# Designing a minibinder against a Rhodobacterales tyrosine-protein phosphatase

Target, a tyrosine-protein phosphatase from Rhodobacterales: MSLSFAQKVAAGLAVWTRRYDGKIDSPRGRWQGQFYADTVDHGLLRKRWTNEGQIAEGLYRSNHPNAATLAAWKARGIVEVISLRRARGAVHEFEAEACAALGLKLRNTALASRAAPKVQALLTLLDIFDTIELPALIHCKSGADRTGLAAAMWAIHVEGKSVAEAKRALGLRHLHFRASKTGVLDRFLEAYEARQAEGEISLRAWIETEYDPASL

Starting binder: GDRDREREKEELEEEVKAFFAKMMDDIESVDDDEDDDDNKEKRKKEKREIGKKWAKSAKELLEKMERAGANFEFILFFIFVVFSLMSQLFVDF

Backbone model:
């Protein structure tokens, strides 16, 4: 491909623009943060396809929403937003600001989509599920893999469904793209299923006492 | 027929959406907080492997769009977005 120079320039601009991923409490910081959110964090792309859906009665899913999308969800009656992304940086700052202005409760527990989920993040998610106010919205960046895992965990933990039933929450309709091999998030659920076959154990107890991220 | 062509275009758009969702998540995953837990060289190798897979997949999908008669503006949009996403992977070249 003969785009080497142009790609080097674009990569350099991306590196430079990552400096804008910070506080939005000044006019300059706000402009910089918005530029970062729209470009390097792919906000313009995410506006085109929001990946919205329903996990359960009163529990909805989407990609990372902007302020206008959050306002629309508020008008639809949501009271709480759960982000599966980090609670830092410009996109978090904008989300926290919008949630505060709209009277929405915002909680975060960061999950990776390409690595085994960390124990504490999973336990935090279960704690959130135990205390959540519905109607609520849960999201990650794309609204696919990590949000699908959270939907499966809701089905198992809150609704008492089987792992097989919960896996359907990772379906193609929400852009959960799988290559020829089972992804790490699917392997997480399969490890729990295999353990249940050996004796009764709750999802929380398994995560607290037996689950080892290194084993996936 | 016109119905077959319209259905093919809808299926292709869904495939493009899935492709972009995957790329966005891959970039976030490899650009996570890189304090010191993971080896920097391991991260660079992962970025290269992901970039090679995405370049191949993007070329195949572009050829599929051209064969299906996707409009010129949609093809340009796809190329622009792929170029932008791929450039983020090449930061450490």
């Amino acid at each position: 491909m003969s785009l080497s120079f142009a790609q080097k320039v674009a990569a350099g601009l991306a590196v430079w623009t990552r400096r804008y991923d910070g506080k939005i409490d000044s006019p300059r910081g706000r402009w910089q943060g918005q530029f970062y959110a729209d470009t390097v964090d792919h906000g313009l792309l995410r506006k085109r396809w929001t990946n919205e859906g329903q996990i359960a009665e009163g529990l909805y899913r989407s990609n990372h929403p902007n302020a206008a999308t959050l306002a629309a969800w508020k008008a639809r009656g949501i009271v709480e937003v759960i982000s599966l992304r980090r609670a830092r940086g410009a996109v978090h700052e904008f989300e926290a600001e919008a949630c505060a202005a709209l009277g929405l409760k915002l909680r975060n527990t960061a999950l990776a989509s390409r690595a085994a989920p960390k124990v504490q993040a999973l336990l935090t998610l279960l704690d959130i599920f135990d205390t959540i106010e519905l109607p609520a919205l849960i999201h990650c960046k794309s609204g696919a893999d990590r949000t699908g895992l959270a939907a499966a965990m809701w089905a198992i933990h809150v609704e008492g469904k089987s792992v097989a039933e919960a896996k359907r929450a990772l379906g193609l309709r929400h852009l959960h793209f799988r290559a020829s091999k089972t992804g790490v998030l699917d392997r997480f659920l399969e490890a729990y299923e295999a353990r249940q076959a050996e004796g009764e154990i709750s999802l929380r107890a398994w995560i607290e006492t037996e689950y080892d991220p290194a084993s996936l | 027929g016109d119905r077959d062509r319209e259905r093919e275009k809808e299926e292709l758009e869904e495939e493009v959406k899935a492709f972009f969702a995957k790329m966005m998540d891959d970039i976030e995953s490899v650009d996570d907080d890189e304090d010191d837990d993971d080896n920097k060289e391991k991260r660079k190798k992962e970025k290269r492997e992901i970039g090679k897979k995405w370049a191949k997949s993007a070329k195949e999908l572009l050829e599929k769009m051209e064969r299906a008669g996707a409009n010129f503006e949609f093809i340009l949009f796809f190329i622009f977005v792929v170029f932008s996403l791929m450039s983020q992977l090449f930061v450490d070249f």

All structures and binding outcomes here are predicted by computer rather than measured in a laboratory.

## 1. S29D+S57D

What happens when two binder serines become aspartates?

Result: The candidate outperforms the starting design in silico, and both replacements are kept. In the binder's first helix, Ser29 only rests against target Arg114, whereas Asp29 also touches Ala112 and hydrogen-bonds to Ser113 and the backbone of Ser113 and Arg114. Backbone amides are good partners for a carboxylate. In the second helix, Asp57 newly meets target Phe177, so either replacement could be responsible.

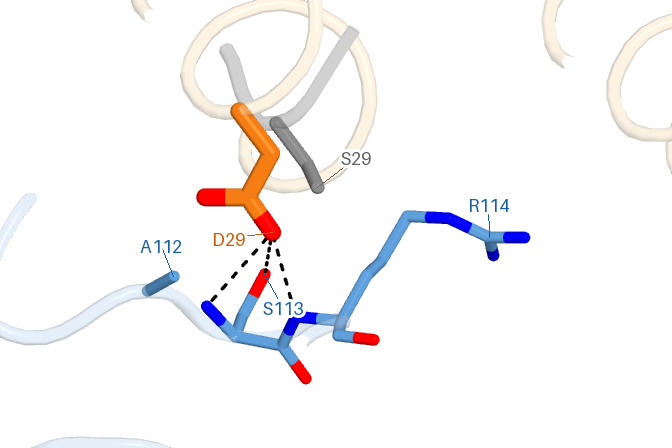
S29D beside target Ala112, Ser113 and Arg114, with the old side chain gray, the new one orange and target residues blue. The close-ups each come from a single predicted structure, whose polar contacts are dashed; the description keeps to bonds found in a majority of the models.

## 2. D25Q+D29E+F83M

How do two longer polar side chains and a methionine fare?

Result: In silico, they greatly underperform the best design so far. Binder Asp25 hydrogen-bonds to target Ser142 and pairs with Arg146, Asp29 holds the target backbone, and third-helix Phe83 touches target Ala6 and Gln7. The candidate cannot be placed reliably, so disruption of the aspartates' close fit is only a possibility.

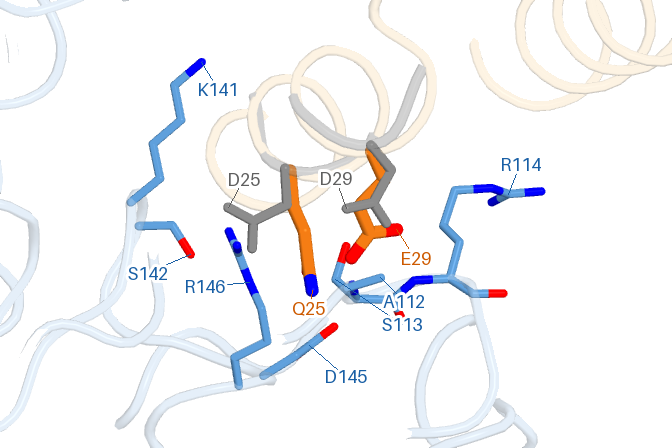
D25Q+D29E laid onto the earlier design's pose, near target Ser113, Arg114, Ser142 and Arg146.

## 3. D35E

Does one extra methylene in the first helix matter?

Result: D35E outperforms the best design so far in silico and is carried forward. Binder Asp35 forms a salt bridge with target Arg88, while Glu35 reaches Arg86 as well. Binder Asp36 also gains a bridge to Arg86. The longer acid probably spans these arginines more easily.

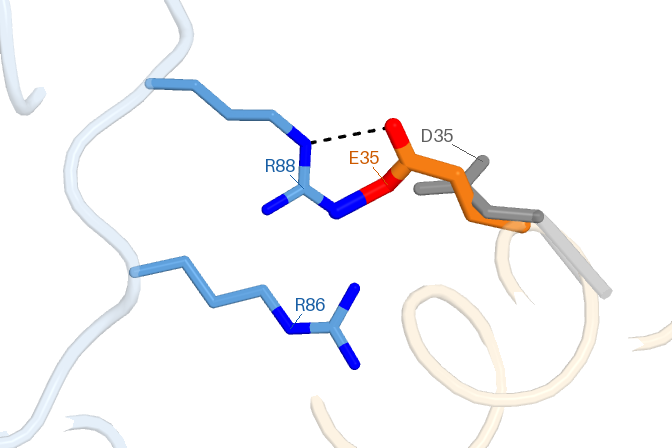
D35E with target Arg86 and Arg88.

## 4. E11R+F77V

What follows from a charge reversal and a smaller hydrophobic residue?

Result: This pair underperforms by a wide margin in silico. Third-helix Phe77 lies against target Arg48 and Trp49, contacts that valine does not maintain. Binder Glu11 only grazes target Leu172, and Arg11 finds no lasting partner. The missing ring seems the likelier cause, though it is not tested alone.

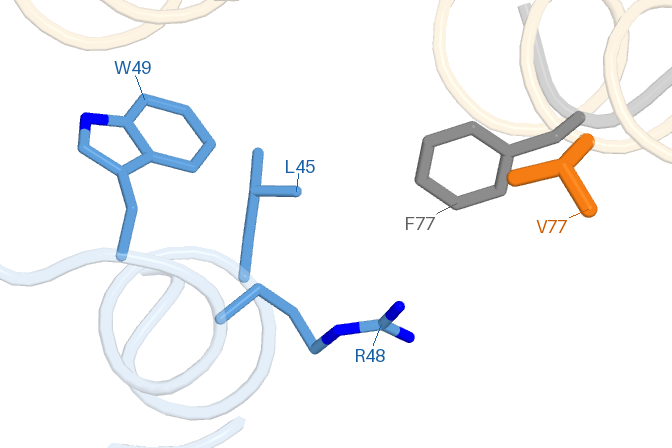
F77V with target Leu45, Arg48 and Trp49.

## 5. K47R

Is arginine interchangeable with lysine in the second helix?

Result: The candidate underperforms in silico. Binder Lys47 has no stable target contact, but Arg47 comes close to target Arg18, suggesting repulsion. The salt bridges from binder Glu35 and Asp36 to target Arg86 also disappear.

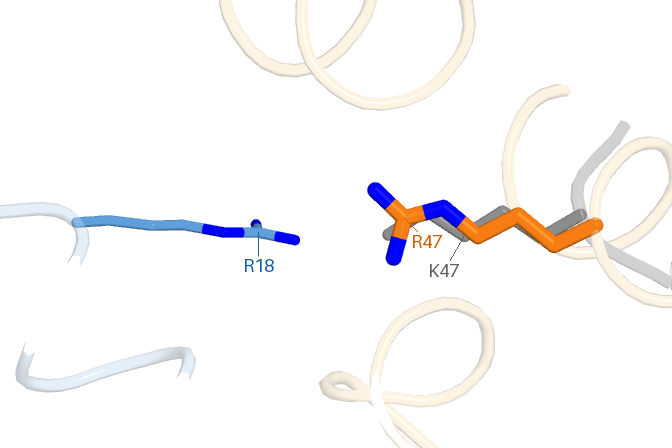
K47R with target Arg18.

## 6. E15T+D25T

What if two first-helix acids become threonines?

Result: The design underperforms severely in silico, with no dependable placement on the target. Binder Glu15 pairs with target Arg178 and leans on Phe177, while binder Asp25 engages target Ser142 and Arg146. Neutral threonine cannot form salt bridges and is a poorer helix former, and either property may contribute.

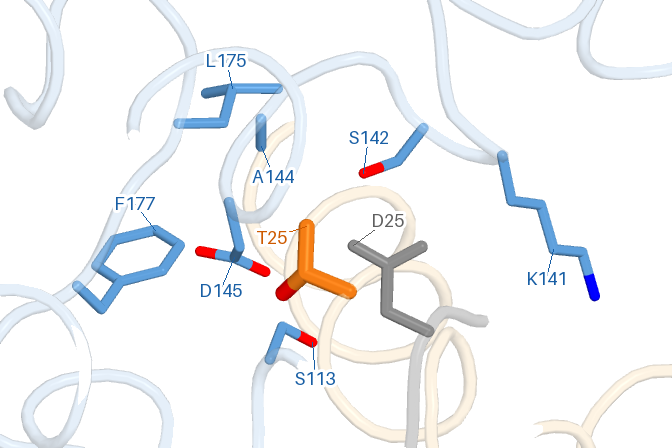
D25T near target Lys141, Ser142 and Asp145.

## 7. E15D+L85V

Can two side chains be shortened while keeping their chemical character?

Result: In silico, the candidate greatly underperforms. Binder Asp15 keeps the bridge to target Arg178 but loses Phe177, while third-helix Val85 touches target His42 as leucine does. The binder shifts, and its Phe19 and Lys22 also leave Phe177. Keeping the charge may not be enough to preserve this packing.

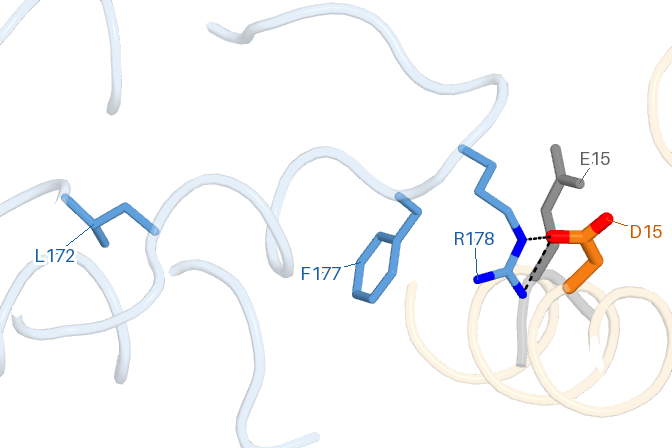
E15D with target Leu172, Phe177 and Arg178.

## 8. E14W+Q88K

How does the interface respond to a tryptophan and a lysine?

Result: The pair underperforms heavily in silico and yields no trustworthy arrangement. Binder Glu14 rests on target Leu172, and third-helix Gln88 hydrogen-bonds to target His42 and the Val40 backbone. Lysine's side chain, unlike glutamine's, cannot accept a hydrogen bond when charged. That or tryptophan's bulk could be the problem.

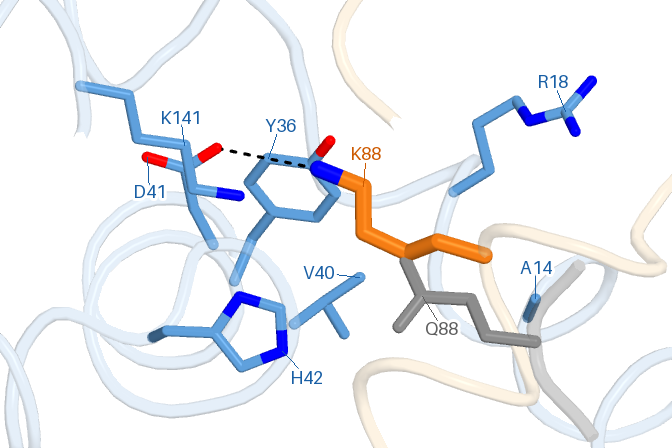
Q88K near target Arg18, Val40 and His42.

## 9. A21L

What does leucine do in place of a first-helix alanine?

Result: A21L alone greatly underperforms in silico. Binder Ala21 lightly brushes target Ser142, Ala144 and Leu175, and with leucine the complex cannot be modelled confidently. Crowding is a plausible reason, since light contact need not mean spare room.

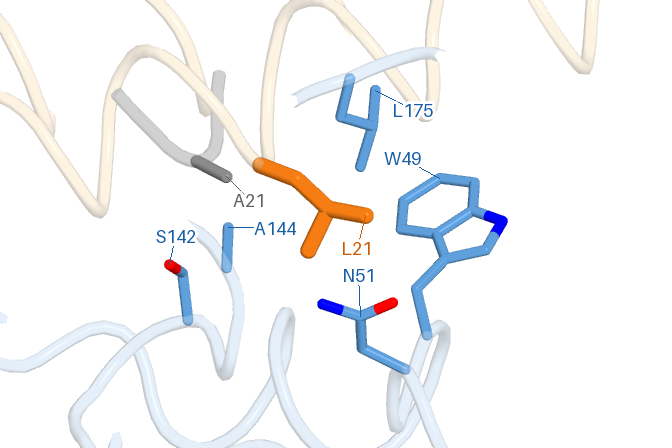
A21L near target Ser142, Ala144 and Leu175.

## 10. E15Y+S87Q

What comes of a tyrosine in the first helix and a glutamine in the third?

Result: Together they underperform sharply in silico. Binder Tyr15 loses glutamate's bridge to target Arg178 and only skims Leu175 and Phe177, and neighboring contacts with that loop are lost too. Binder Gln87 meets target Ala10 more firmly than serine does, which apparently cannot compensate.

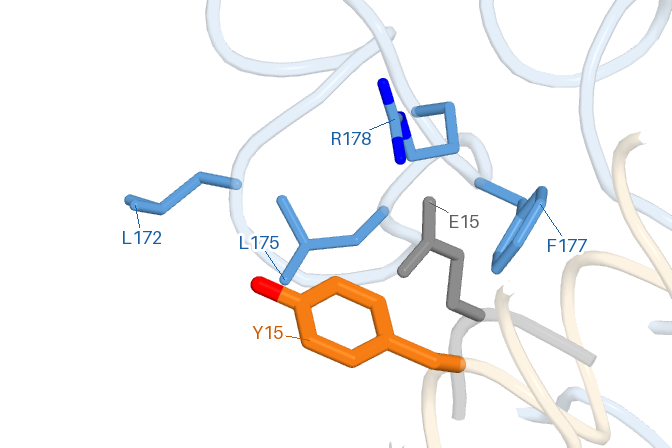
E15Y with target Leu172, Leu175, Phe177 and Arg178.

## 11. D31Q+D32N+V91F

What if two acids become amides and a loop valine becomes aromatic?

Result: The candidate outperforms the best design so far in silico, and all three replacements stay. Binder Phe91 keeps valine's contacts with target Ala11 and Val15 and adds Gly12, whose lack of a side chain may leave room for the ring. In the first helix, Gln31 gives up a salt bridge to target Arg18, and Asn32 trades one with target Arg86 for a hydrogen bond to Arg88. No single replacement can be credited.

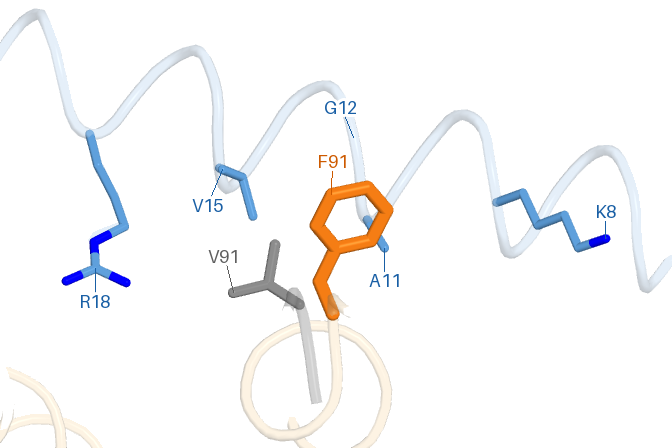
V91F near target Ala11, Gly12 and Val15.

## 12. K56E+N71S+S84L

How do replacements in the second helix, a loop and the third helix add up?

Result: The candidate roughly matches the best design so far in silico and is not adopted. None of these binder positions holds a lasting target contact before or after, which probably explains the tie.

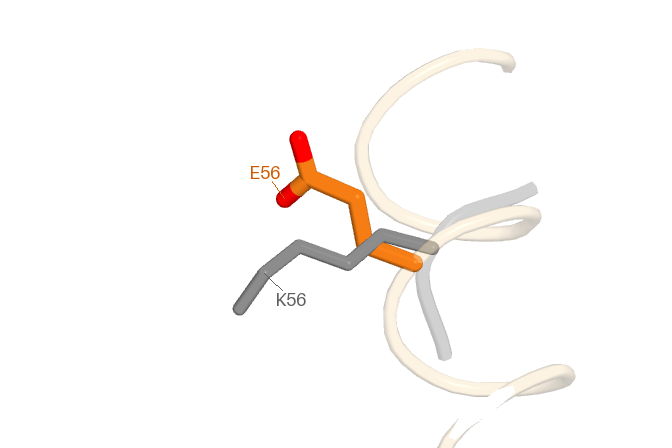
K56E, with no target residue close enough to be drawn.

## 13. E14A+K17I+E28V

Can nonpolar residues stand in for three charged ones in the first helix?

Result: In silico, they underperform by a large margin, leaving the binder's position uncertain. Binder Glu28 pairs with target Arg85 and Arg146, which valine cannot do. Binder Lys17 lies against target Trp49 and Leu175, and Glu14 against target Leu172, so disturbed packing may also contribute.

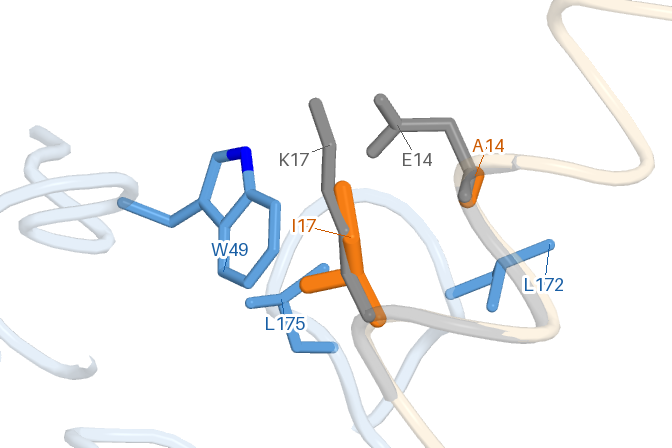
K17I+E14A laid onto the earlier design's pose, with target Trp49, Leu172 and Leu175.

## 14. F19V+M24L+Q31F

What does redistributing hydrophobic bulk along the first helix do?

Result: This combination underperforms in silico. Binder Leu24 retains methionine's contacts with target His42, Leu45, Arg46 and Lys141, and binder Phe31 settles against target Arg18 and Val40. However, binder Val19 loses phenylalanine's contact with target Phe177, and contacts with Leu172, Leu175 and Arg178 also drop away. Losses along that loop may outweigh the gains.

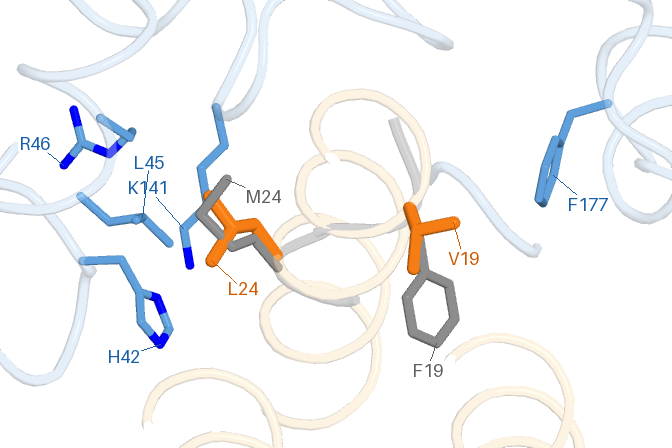
M24L+F19V near target His42, Leu45, Lys141 and Phe177.

## 15. D36E+D37A+I50T

How does altering two aspartates combine with a second-helix threonine?

Result: The candidate underperforms in silico. Binder Glu36 loses aspartate's bridge to target Arg86, while position 37 stays without a partner. Binder Thr50 hydrogen-bonds to target Arg114 instead of packing against it, and binder Asp26 and Glu46 lose their bridges to that arginine. Isoleucine may help position it.

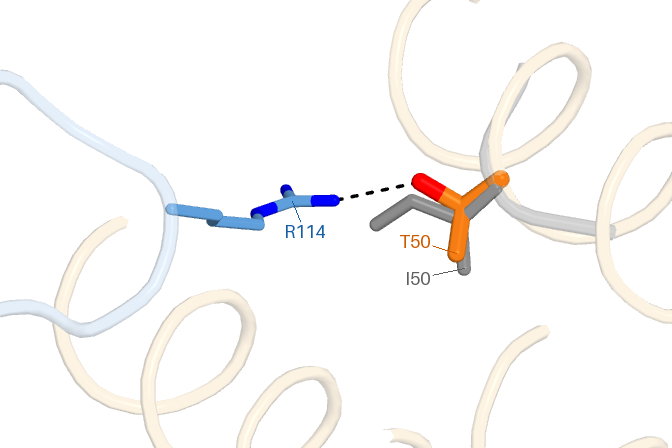
I50T with target Arg114.

## 16. A21E+E35Y+D36S

What happens when the first helix gains a central acid and loses two at its end?

Result: In silico, the design underperforms. Binder Glu21 hydrogen-bonds to target Asn51 and presses on Ser142, but the binder shifts and loses contacts with target Leu172, Leu175 and Arg178. Binder Tyr35 and Ser36 also give up the bridges to target Arg86 and Arg88. Both crowding and lost charge pairing may matter.

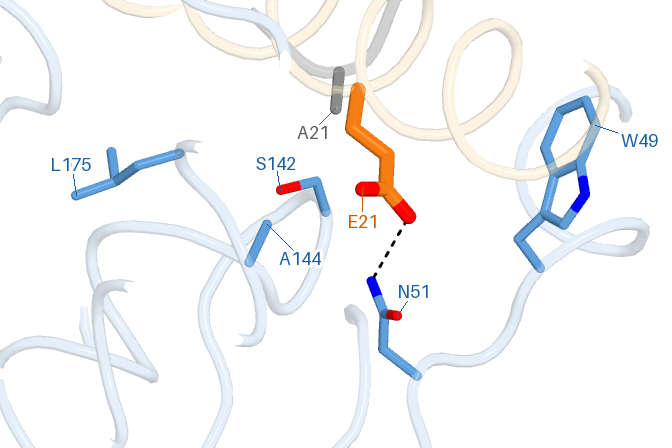
A21E near target Asn51, Ser142 and Leu175.

## What this target wants from a binder

The best design overall is candidate 11, which carries S29D+D31Q+D32N+D35E+S57D+V91F. It far outperforms the start in silico, and its interface is predicted with confidence.

Final binder: GDRDREREKEELEEEVKAFFAKMMDDIEDVQNDEEDDDNKEKRKKEKREIGKKWAKDAKELLEKMERAGANFEFILFFIFVVFSLMSQLFFDF

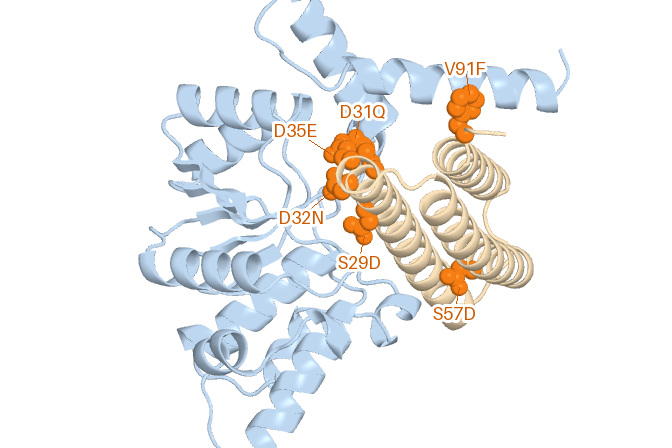
The whole final complex, with the target pale blue, the binder pale orange and side chains that differ from the start as orange spheres.

The predictions favor a first helix that offers acids to the target's arginines. Binder Glu15 pairs with target Arg178, Asp25 with Arg146, Asp26 with Arg114, Glu28 with Arg85 and Arg146, Glu35 with Arg86 and Arg88, and Asp36 with Arg86. Binder Asp29 adds hydrogen bonds to the target backbone. Only D35E is shown to help on its own.

They also favor hydrophobic packing around these charges: binder Phe19 on target Phe177, Met24 on His42 and Leu45, Ile50 on Arg114, Phe77 on Arg48 and Trp49, and Phe91 over Gly12. Binder position 88 appears to suit a hydrogen-bonding amide, and position 21 a residue as small as alanine.

The predictions disfavor leucine at binder position 21 and arginine at 47, near target Arg18. Every candidate that replaces binder Glu15 or Asp25 also greatly underperforms in silico, although always alongside other replacements. New contacts appear to be a poor trade whenever the binder loses packing along the target loop from Leu172 to Phe177.